The target is riboflavin synthase from the PVC group.

Target sequence: MFTGIVEETGEIISFAEGAESWRLVIRAERVLSDLGIGDSLACNGCCLTVVEIQGNQLSFDLLDETVRLTSLAGLQPGDLINLERSLAANGRFGGHVVSGHVDATGEILVFEERGKNHYLKIRTPAEFRQYLIYKGSIAIDGMSLTVAEVHDDSLAVWLIPHTLEITNLRNRRAGEIVNLEFDLLAKYVERMLAAKEQ

Starting nanobody sequence (both chains are numbered sequentially): QVQLQESGGGLVQAGGSLRLSCAGSGRFSDDFAVAWFRQAPGKEREFVSSIRLANDDAVYRDSVKGRFTIARDNAANAVYLQMNSLKPEDTAVYYCAARKGNRRYAYWGQGTQVTVSS

Predicted complex (target, then binder):
Amino acid sequence: MFTGIVEETGEIISFAEGAESWRLVIRAERVLSDLGIGDSLACNGCCLTVVEIQGNQLSFDLLDETVRLTSLAGLQPGDLINLERSLAANGRFGGHVVSGHVDATGEILVFEERGKNHYLKIRTPAEFRQYLIYKGSIAIDGMSLTVAEVHDDSLAVWLIPHTLEITNLRNRRAGEIVNLEFDLLAKYVERMLAAKEQ
Amino acid sequence: QVQLQESGGGLVQAGGSLRLSCAGSGRFSDDFAVAWFRQAPGKEREFVSSIRLANDDAVYRDSVKGRFTIARDNAANAVYLQMNSLKPEDTAVYYCAARKGNRRYAYWGQGTQVTVSS
């Protein structure tokens, strides 16, 4: 379980298809302090299990389906990747409930500076549109962000410069693919309302 | 293994229309997405529109929504961009690009010039 507060960006060292799985190797710093083999790490919002630690490098084995269904399919060496450790029992809850199970991918339609902040507009899949709530929460590449605009085919968020500095957003541009996880609370509320109408 | 070739660019008066076509040399399988990007002189390349071939789901940059339409031409193994109500700010080189699944756009055409005179 995660909060959508990115702790640092890692760097992709290698990402290659093996005989039975994909092997992802990243360089990290801050998350290494209490991370062990078998622990979960959110990587661009996708919950992955650490299978090897060597110096400052973390390795993960990924199923083909995980790679195919997420923006991880597009990773290349040198890319930045957002990292967050699992929420500690005594940890702060700064964002919202983020499971680390990616619901869908989105395509960046607009990403540009407007005044002192940045505007990010992302295409959203039609089947998830009912989970987008004005001023609600969404996880984009594992970042807990506030929905500023809801459209039939997209959402938009506003970003302060600090968010760009500490996340992979500092290297993003239009046309790139991001992971989306819609707010679990919105899904539960929808299901509860549907059940009461029956 | 897809090579892309754009066509249909040219000079048109403001308010006019053009249809761009992006023909693939190889088969577009259903897991592809095809997009149009454009680049005006001295500016960065920008997204214009894309279509996911699995379900023909299309999306548009705000400034072209309602004026441009992207669609698949199954008979020609092509994707077209119908551009209506053209404005001088639409002047650019238009590029067709394709990606497989959630990978980066790896297949790019050479571009076709669109010039809209006032």

All structures and binding effects here are computed estimates that experiments would have to confirm.

## Round 1: position 54

Mutating the nanobody's alanine 54 to isoleucine gives the predicted binding advantage to the parent sequence, the best design so far, which for now is the starting one. Ala54 lies in CDR2, the second binding loop, and has no steady contact with the target. With isoleucine there, the model cannot place the nanobody confidently. The contacts do not explain why, and the mutation is dropped.

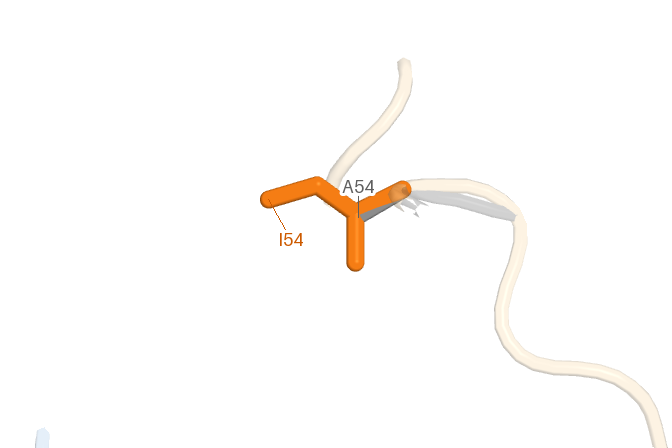
Alanine 54 to isoleucine, with the old side chain in gray and the new in orange; target residues, blue in these close-ups, are too distant to appear. Here and below, any dashes link polar atoms that lie close in one sampled model; only those that persist from model to model count as bonds in the text.

## Round 2: positions 103 and 105

Relative to the parent sequence, arginine 103 to serine together with tyrosine 105 to leucine seems to disfavor complex formation. Both positions are in CDR3, the third binding loop. Arg103 rests against the target's Ala73, while Tyr105 hydrogen-bonds to the target's Glu107 and lies against it and Gly175.

The variant has no reliable placement. Serine has much less reach than arginine, and leucine lacks tyrosine's hydroxyl and flat ring. Either loss could matter, and this round cannot separate them. Neither mutation is kept.

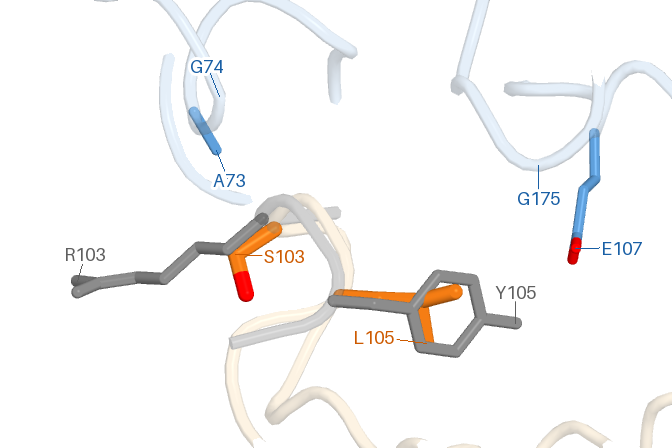
Arginine 103 to serine and tyrosine 105 to leucine, with the target's Ala73, Gly74, Glu107 and Gly175.

## Round 3: position 104

According to the structural model, arginine 104 to serine decreases binding to the target. In the parent sequence, this CDR3 arginine hydrogen-bonds to the target's Gly74 backbone and to Gln76, and forms a salt bridge, a pairing of opposite charges, with Asp79. Serine is short and neutral, so it probably cannot span these partners, and the variant's position on the target becomes uncertain. Arg104 stays.

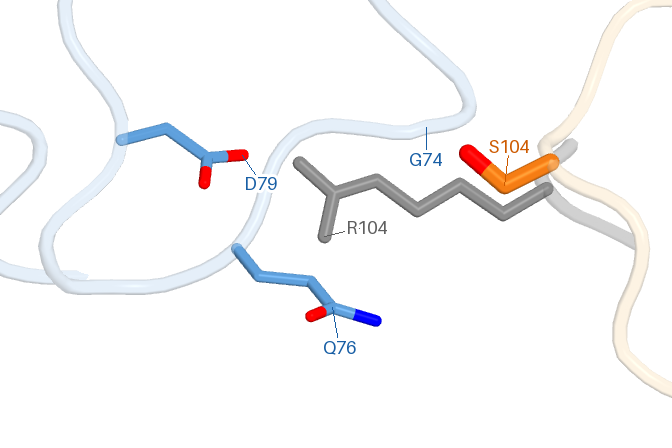
Arginine 104 to serine, with the target's Gly74, Gln76 and Asp79.

## Round 4: position 103

Arginine 103 to glutamate is likely detrimental to binding, relative to the parent sequence. Arg103's only steady contact is with Ala73, in a target helix, yet replacing it leaves no trustworthy model of the complex. Arginine's long hydrocarbon stem may cover the alanine better than glutamate can, or reversing the charge may be unfavorable near the target's acidic residues. The parent sequence is unchanged.

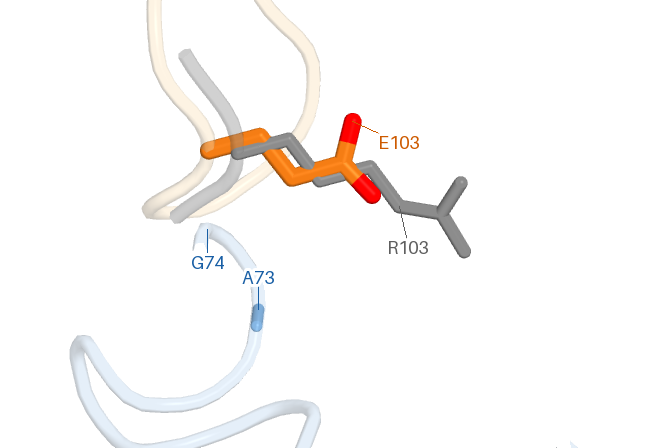
Arginine 103 to glutamate, with the target's Ala73 and Gly74.

## Round 5: position 50

Serine 50 to proline is predicted to be affinity-reducing. Ser50, in CDR2, only grazes the target's Glu107 and Arg123, and the proline variant cannot be positioned with confidence. Proline removes both the hydroxyl and the backbone NH, and it restricts the shape of the chain. The cost could therefore come from distorting the nanobody as well as from losing a small polar group beside charged partners. Ser50 is retained.

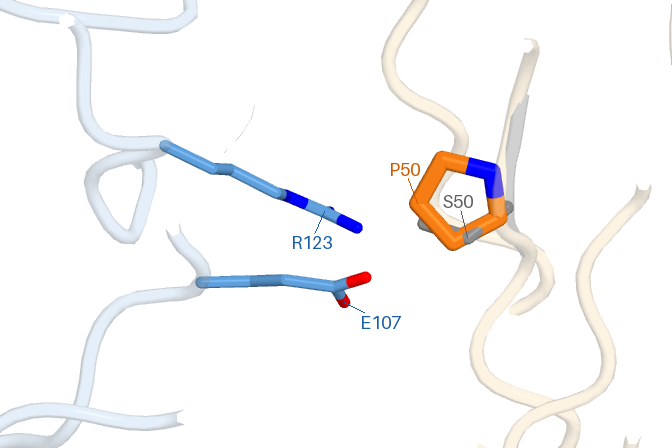
Serine 50 to proline, with the target's Glu107 and Arg123.

## Round 6: position 55

Set against the parent sequence, asparagine 55 to aspartate gives the variant the advantage in predicted binding. Neither residue at this CDR2 position touches the target steadily. Elsewhere, the nanobody's Arg104 now sits near the target's Arg172, a meeting of like charges that would not normally help.

The contacts therefore offer no explanation. Aspartate adds negative charge with little change in shape, so an indirect effect on the loop is possible. Asp55 joins the parent sequence.

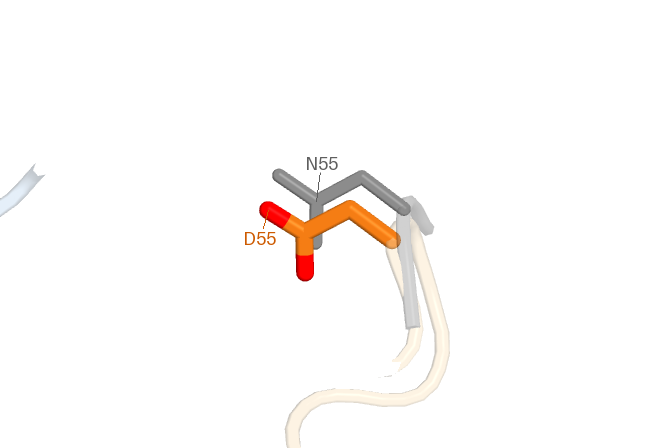
Asparagine 55 to aspartate, with no target residue near enough to be drawn.

## Round 7: position 103

Compared with the updated parent sequence, arginine 103 to valine seems to strongly disfavor complex formation. Arginine lies against the target's Ala73, whereas the valine variant finds no convincing placement. Valine might look like a natural partner for alanine, but it is short and branched close to the backbone. Since glutamate also fares poorly, the position probably needs arginine's reach, its positive charge, or both. The mutation is discarded.

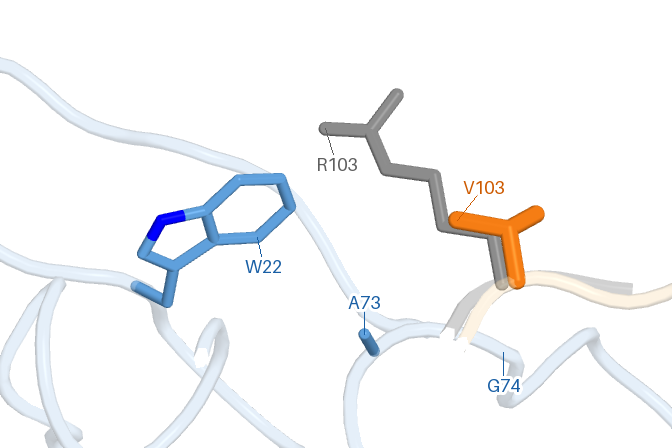
Arginine 103 to valine, with the target's Trp22, Ala73 and Gly74.

## Round 8: positions 54 and 100

According to the structural model, alanine 54 to valine combined with lysine 100 to arginine increases binding. Neither position 54 in CDR2 nor position 100 in CDR3 has a steady target contact before or after, so the gain has no visible source at the interface.

Both mutations enter the parent sequence, and neither can be credited alone. Given the result with isoleucine in round 1, we cannot conclude that position 54 simply prefers a larger hydrophobic residue.

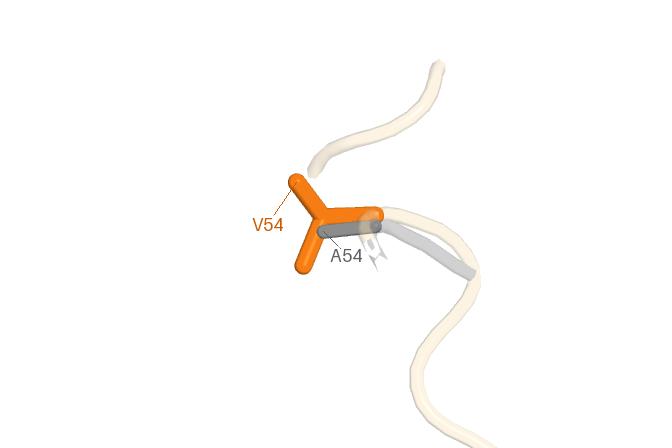
Alanine 54 to valine, with no target residue close enough to show.

## Round 9: position 102

Asparagine 102 to phenylalanine is likely to be highly detrimental to binding, relative to the parent sequence. Asn102, in CDR3, hydrogen-bonds to the target's Arg68 backbone and to Thr105, and nestles against Thr70, Thr105 and Ile177. This looks like a snug site suited to a small amide.

Phenylalanine is bulkier and its ring cannot replace those hydrogen bonds, which plausibly explains why the model no longer settles on a binding position. Asn102 stays.

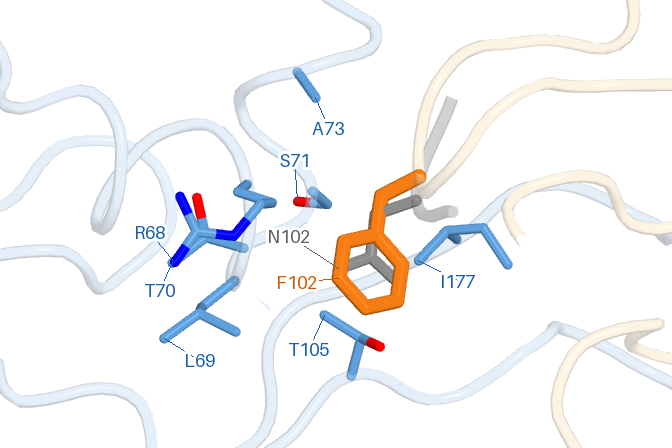
Asparagine 102 to phenylalanine, with target residues including Arg68, Thr70, Thr105 and Ile177.

## Round 10: position 51

Isoleucine 51 to glutamate is predicted to be roughly affinity-neutral. Neither side chain at this CDR2 position makes steady contact with the target. In the variant's framework, the scaffold that carries the loops, Arg61 gains a salt bridge with the target's Glu112 and Asp62 presses against the target's Lys121. These additions bring no clear benefit, so a richer set of contacts need not mean a better design. The parent sequence keeps Ile51.

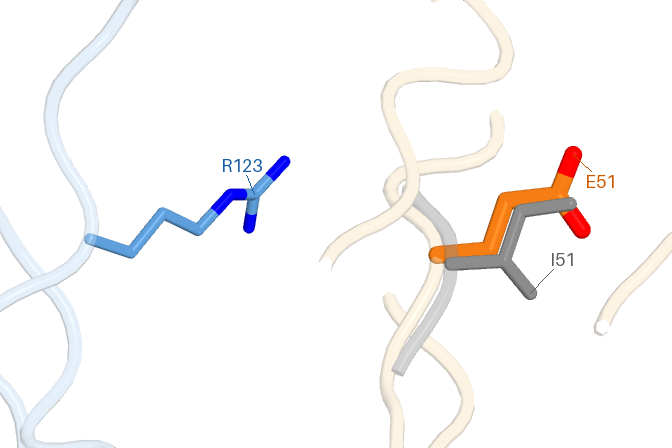
Isoleucine 51 to glutamate, with the target's Arg123.

## Round 11: position 99

With arginine 99 to tyrosine, the predicted binding advantage goes to the parent sequence by a wide margin. Arg99, in CDR3, forms a salt bridge with the target's Glu107 and leans on Ile177, although it also lies near the positive Arg123.

Tyrosine would relieve that repulsion but cannot supply a charge to pair with Glu107, and the variant has no dependable placement. The salt bridge and arginine's flexible fit appear to outweigh the nearby like charge. Arg99 is kept.

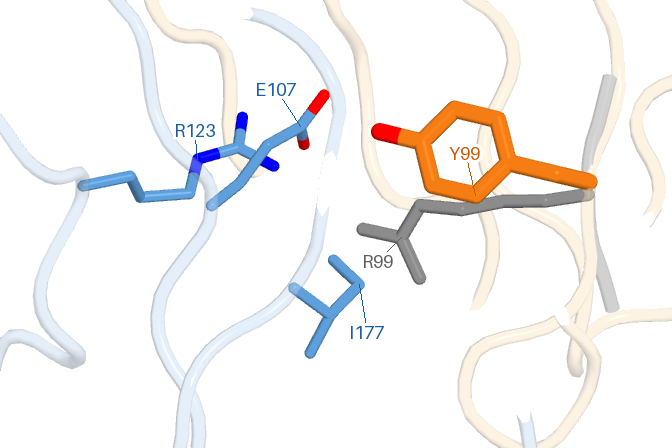
Arginine 99 to tyrosine, with the target's Glu107, Arg123 and Ile177.

## Round 12: positions 102 and 103

Relative to the parent sequence, asparagine 102 to threonine together with arginine 103 to serine seems to disfavor complex formation heavily. Asn102's hydrogen bonds to the target's Arg68 and Thr105, and Arg103's contact with Ala73, give way to an uncertain model of the complex.

Both replacements are polar but shorter, and may not reach the same partners. Other mutations at each position are costly on their own, so the blame cannot be assigned to one. Both are dropped.

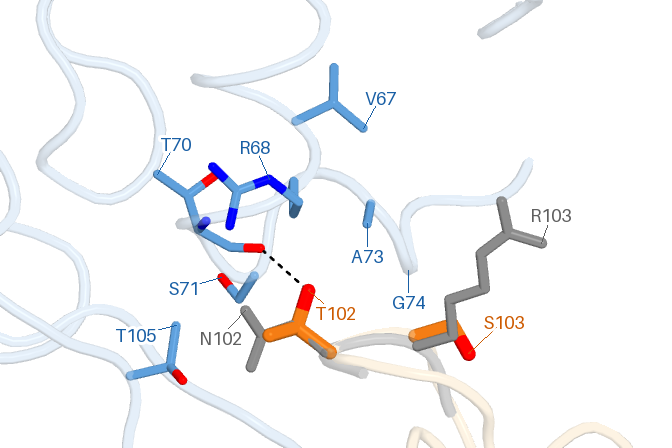
Asparagine 102 to threonine and arginine 103 to serine, with target residues including Arg68, Thr70, Ala73 and Thr105.

## Round 13: position 52

According to the structural model, arginine 52 to isoleucine increases binding to the target. In the parent sequence, this CDR2 arginine sits close to the target's Arg123, putting positive charges side by side. Isoleucine instead packs against Arg123.

The gain probably comes from removing the repulsion while offering a nonpolar surface, which can suit the hydrocarbon portion of an arginine. Unlike Arg99, Arg52 has no salt bridge with the target to offset its awkward neighbor. Ile52 is carried forward.

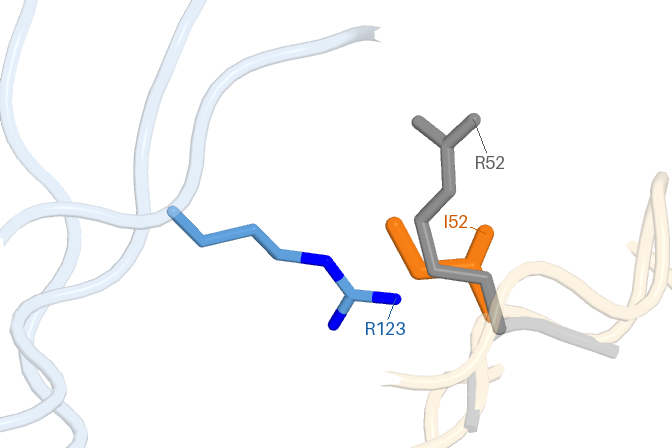
Arginine 52 to isoleucine, with the target's Arg123.

## Round 14: positions 52 and 103

Isoleucine 52 to serine combined with arginine 103 to valine is likely very detrimental to binding, relative to the parent sequence. The originals rest against the target's Arg123 and Ala73, respectively, and the variant cannot be placed reliably. Serine offers less packing surface than isoleucine, but valine at position 103 is already very costly alone in round 7. This result therefore says little about serine at position 52. Neither mutation is adopted.

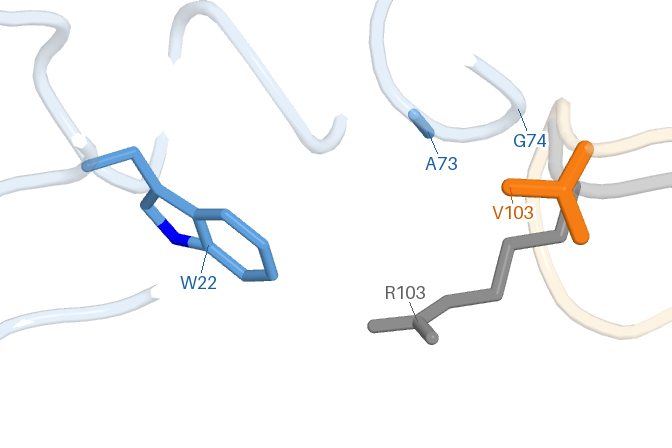
Arginine 103 to valine, with the target's Trp22, Ala73 and Gly74.

## Round 15: position 57

Aspartate 57 to alanine is predicted to be about affinity-neutral. Asp57, in CDR2, engages the target's Arg123 through a salt bridge and a backbone hydrogen bond. Alanine loses the salt bridge but keeps the hydrogen bond, which suggests that the side chain's charge adds little here. Surface salt bridges often contribute modestly because water competes for both partners. With no clear gain, Asp57 remains.

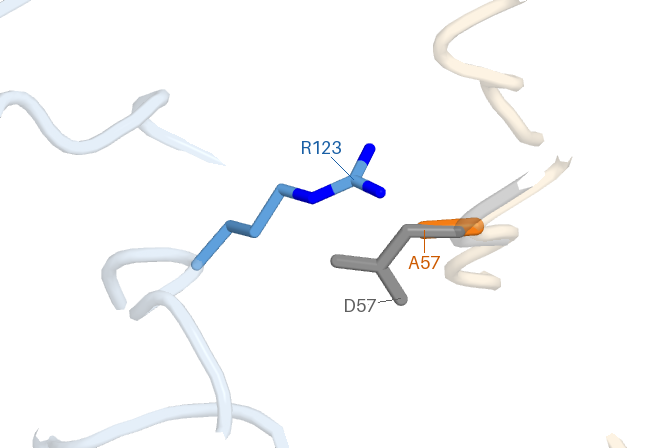
Aspartate 57 to alanine, with the target's Arg123.

## What the predictions favor

The best design is the parent sequence established in round 13. It carries arginine 52 to isoleucine, alanine 54 to valine, asparagine 55 to aspartate and lysine 100 to arginine. Its interface is modelled confidently, and its predicted binding is far better than the starting design's.

Final sequence: QVQLQESGGGLVQAGGSLRLSCAGSGRFSDDFAVAWFRQAPGKEREFVSSIILVDDDAVYRDSVKGRFTIARDNAANAVYLQMNSLKPEDTAVYYCAARRGNRRYAYWGQGTQVTVSS

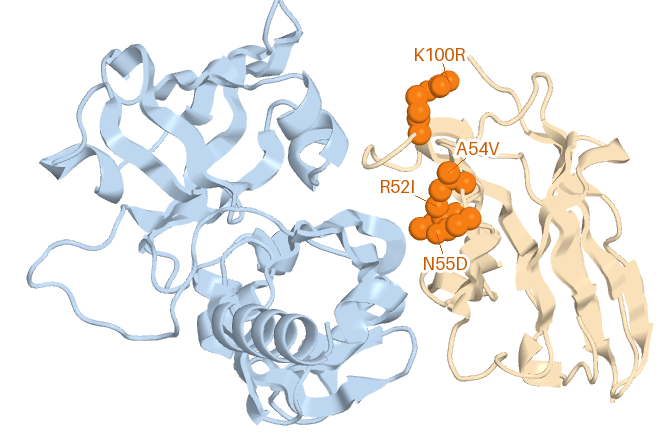
The whole final complex, with the target in pale blue, the nanobody in pale orange and the side chains that differ from the start as orange spheres.

The predictions favor preserving the nanobody's CDR3 contacts: a positive Arg99 for the target's Glu107, a small hydrogen-bonding Asn102 for Arg68 and Thr105, a long Arg103 against Ala73, and a positive Arg104 reaching Gly74 and Asp79. Tyr105 also bonds to Glu107, though it is never mutated alone.

Around the target's Arg123, they favor a nonpolar residue such as isoleucine at nanobody position 52, and serine at 50, which in the final model hydrogen-bonds to Glu107 and Arg123. Position 57 supplies a backbone hydrogen bond and tolerates losing its charge. Val54, Asp55 and Arg100 accompany predicted gains that the contacts leave unexplained.

The remaining interface is untested by mutation. The nanobody's Phe37 covers the target's Gly175, Phe47 and Val59 meet Leu109, and Asp62 and Lys65 pair with Lys121 and Asp153, respectively.

The predictions argue against arginine at nanobody position 52, proline at 50, isoleucine at 54, aromatic replacements at 99 or 102, and shorter, neutral or acidic substitutes for the arginines at 103 and 104.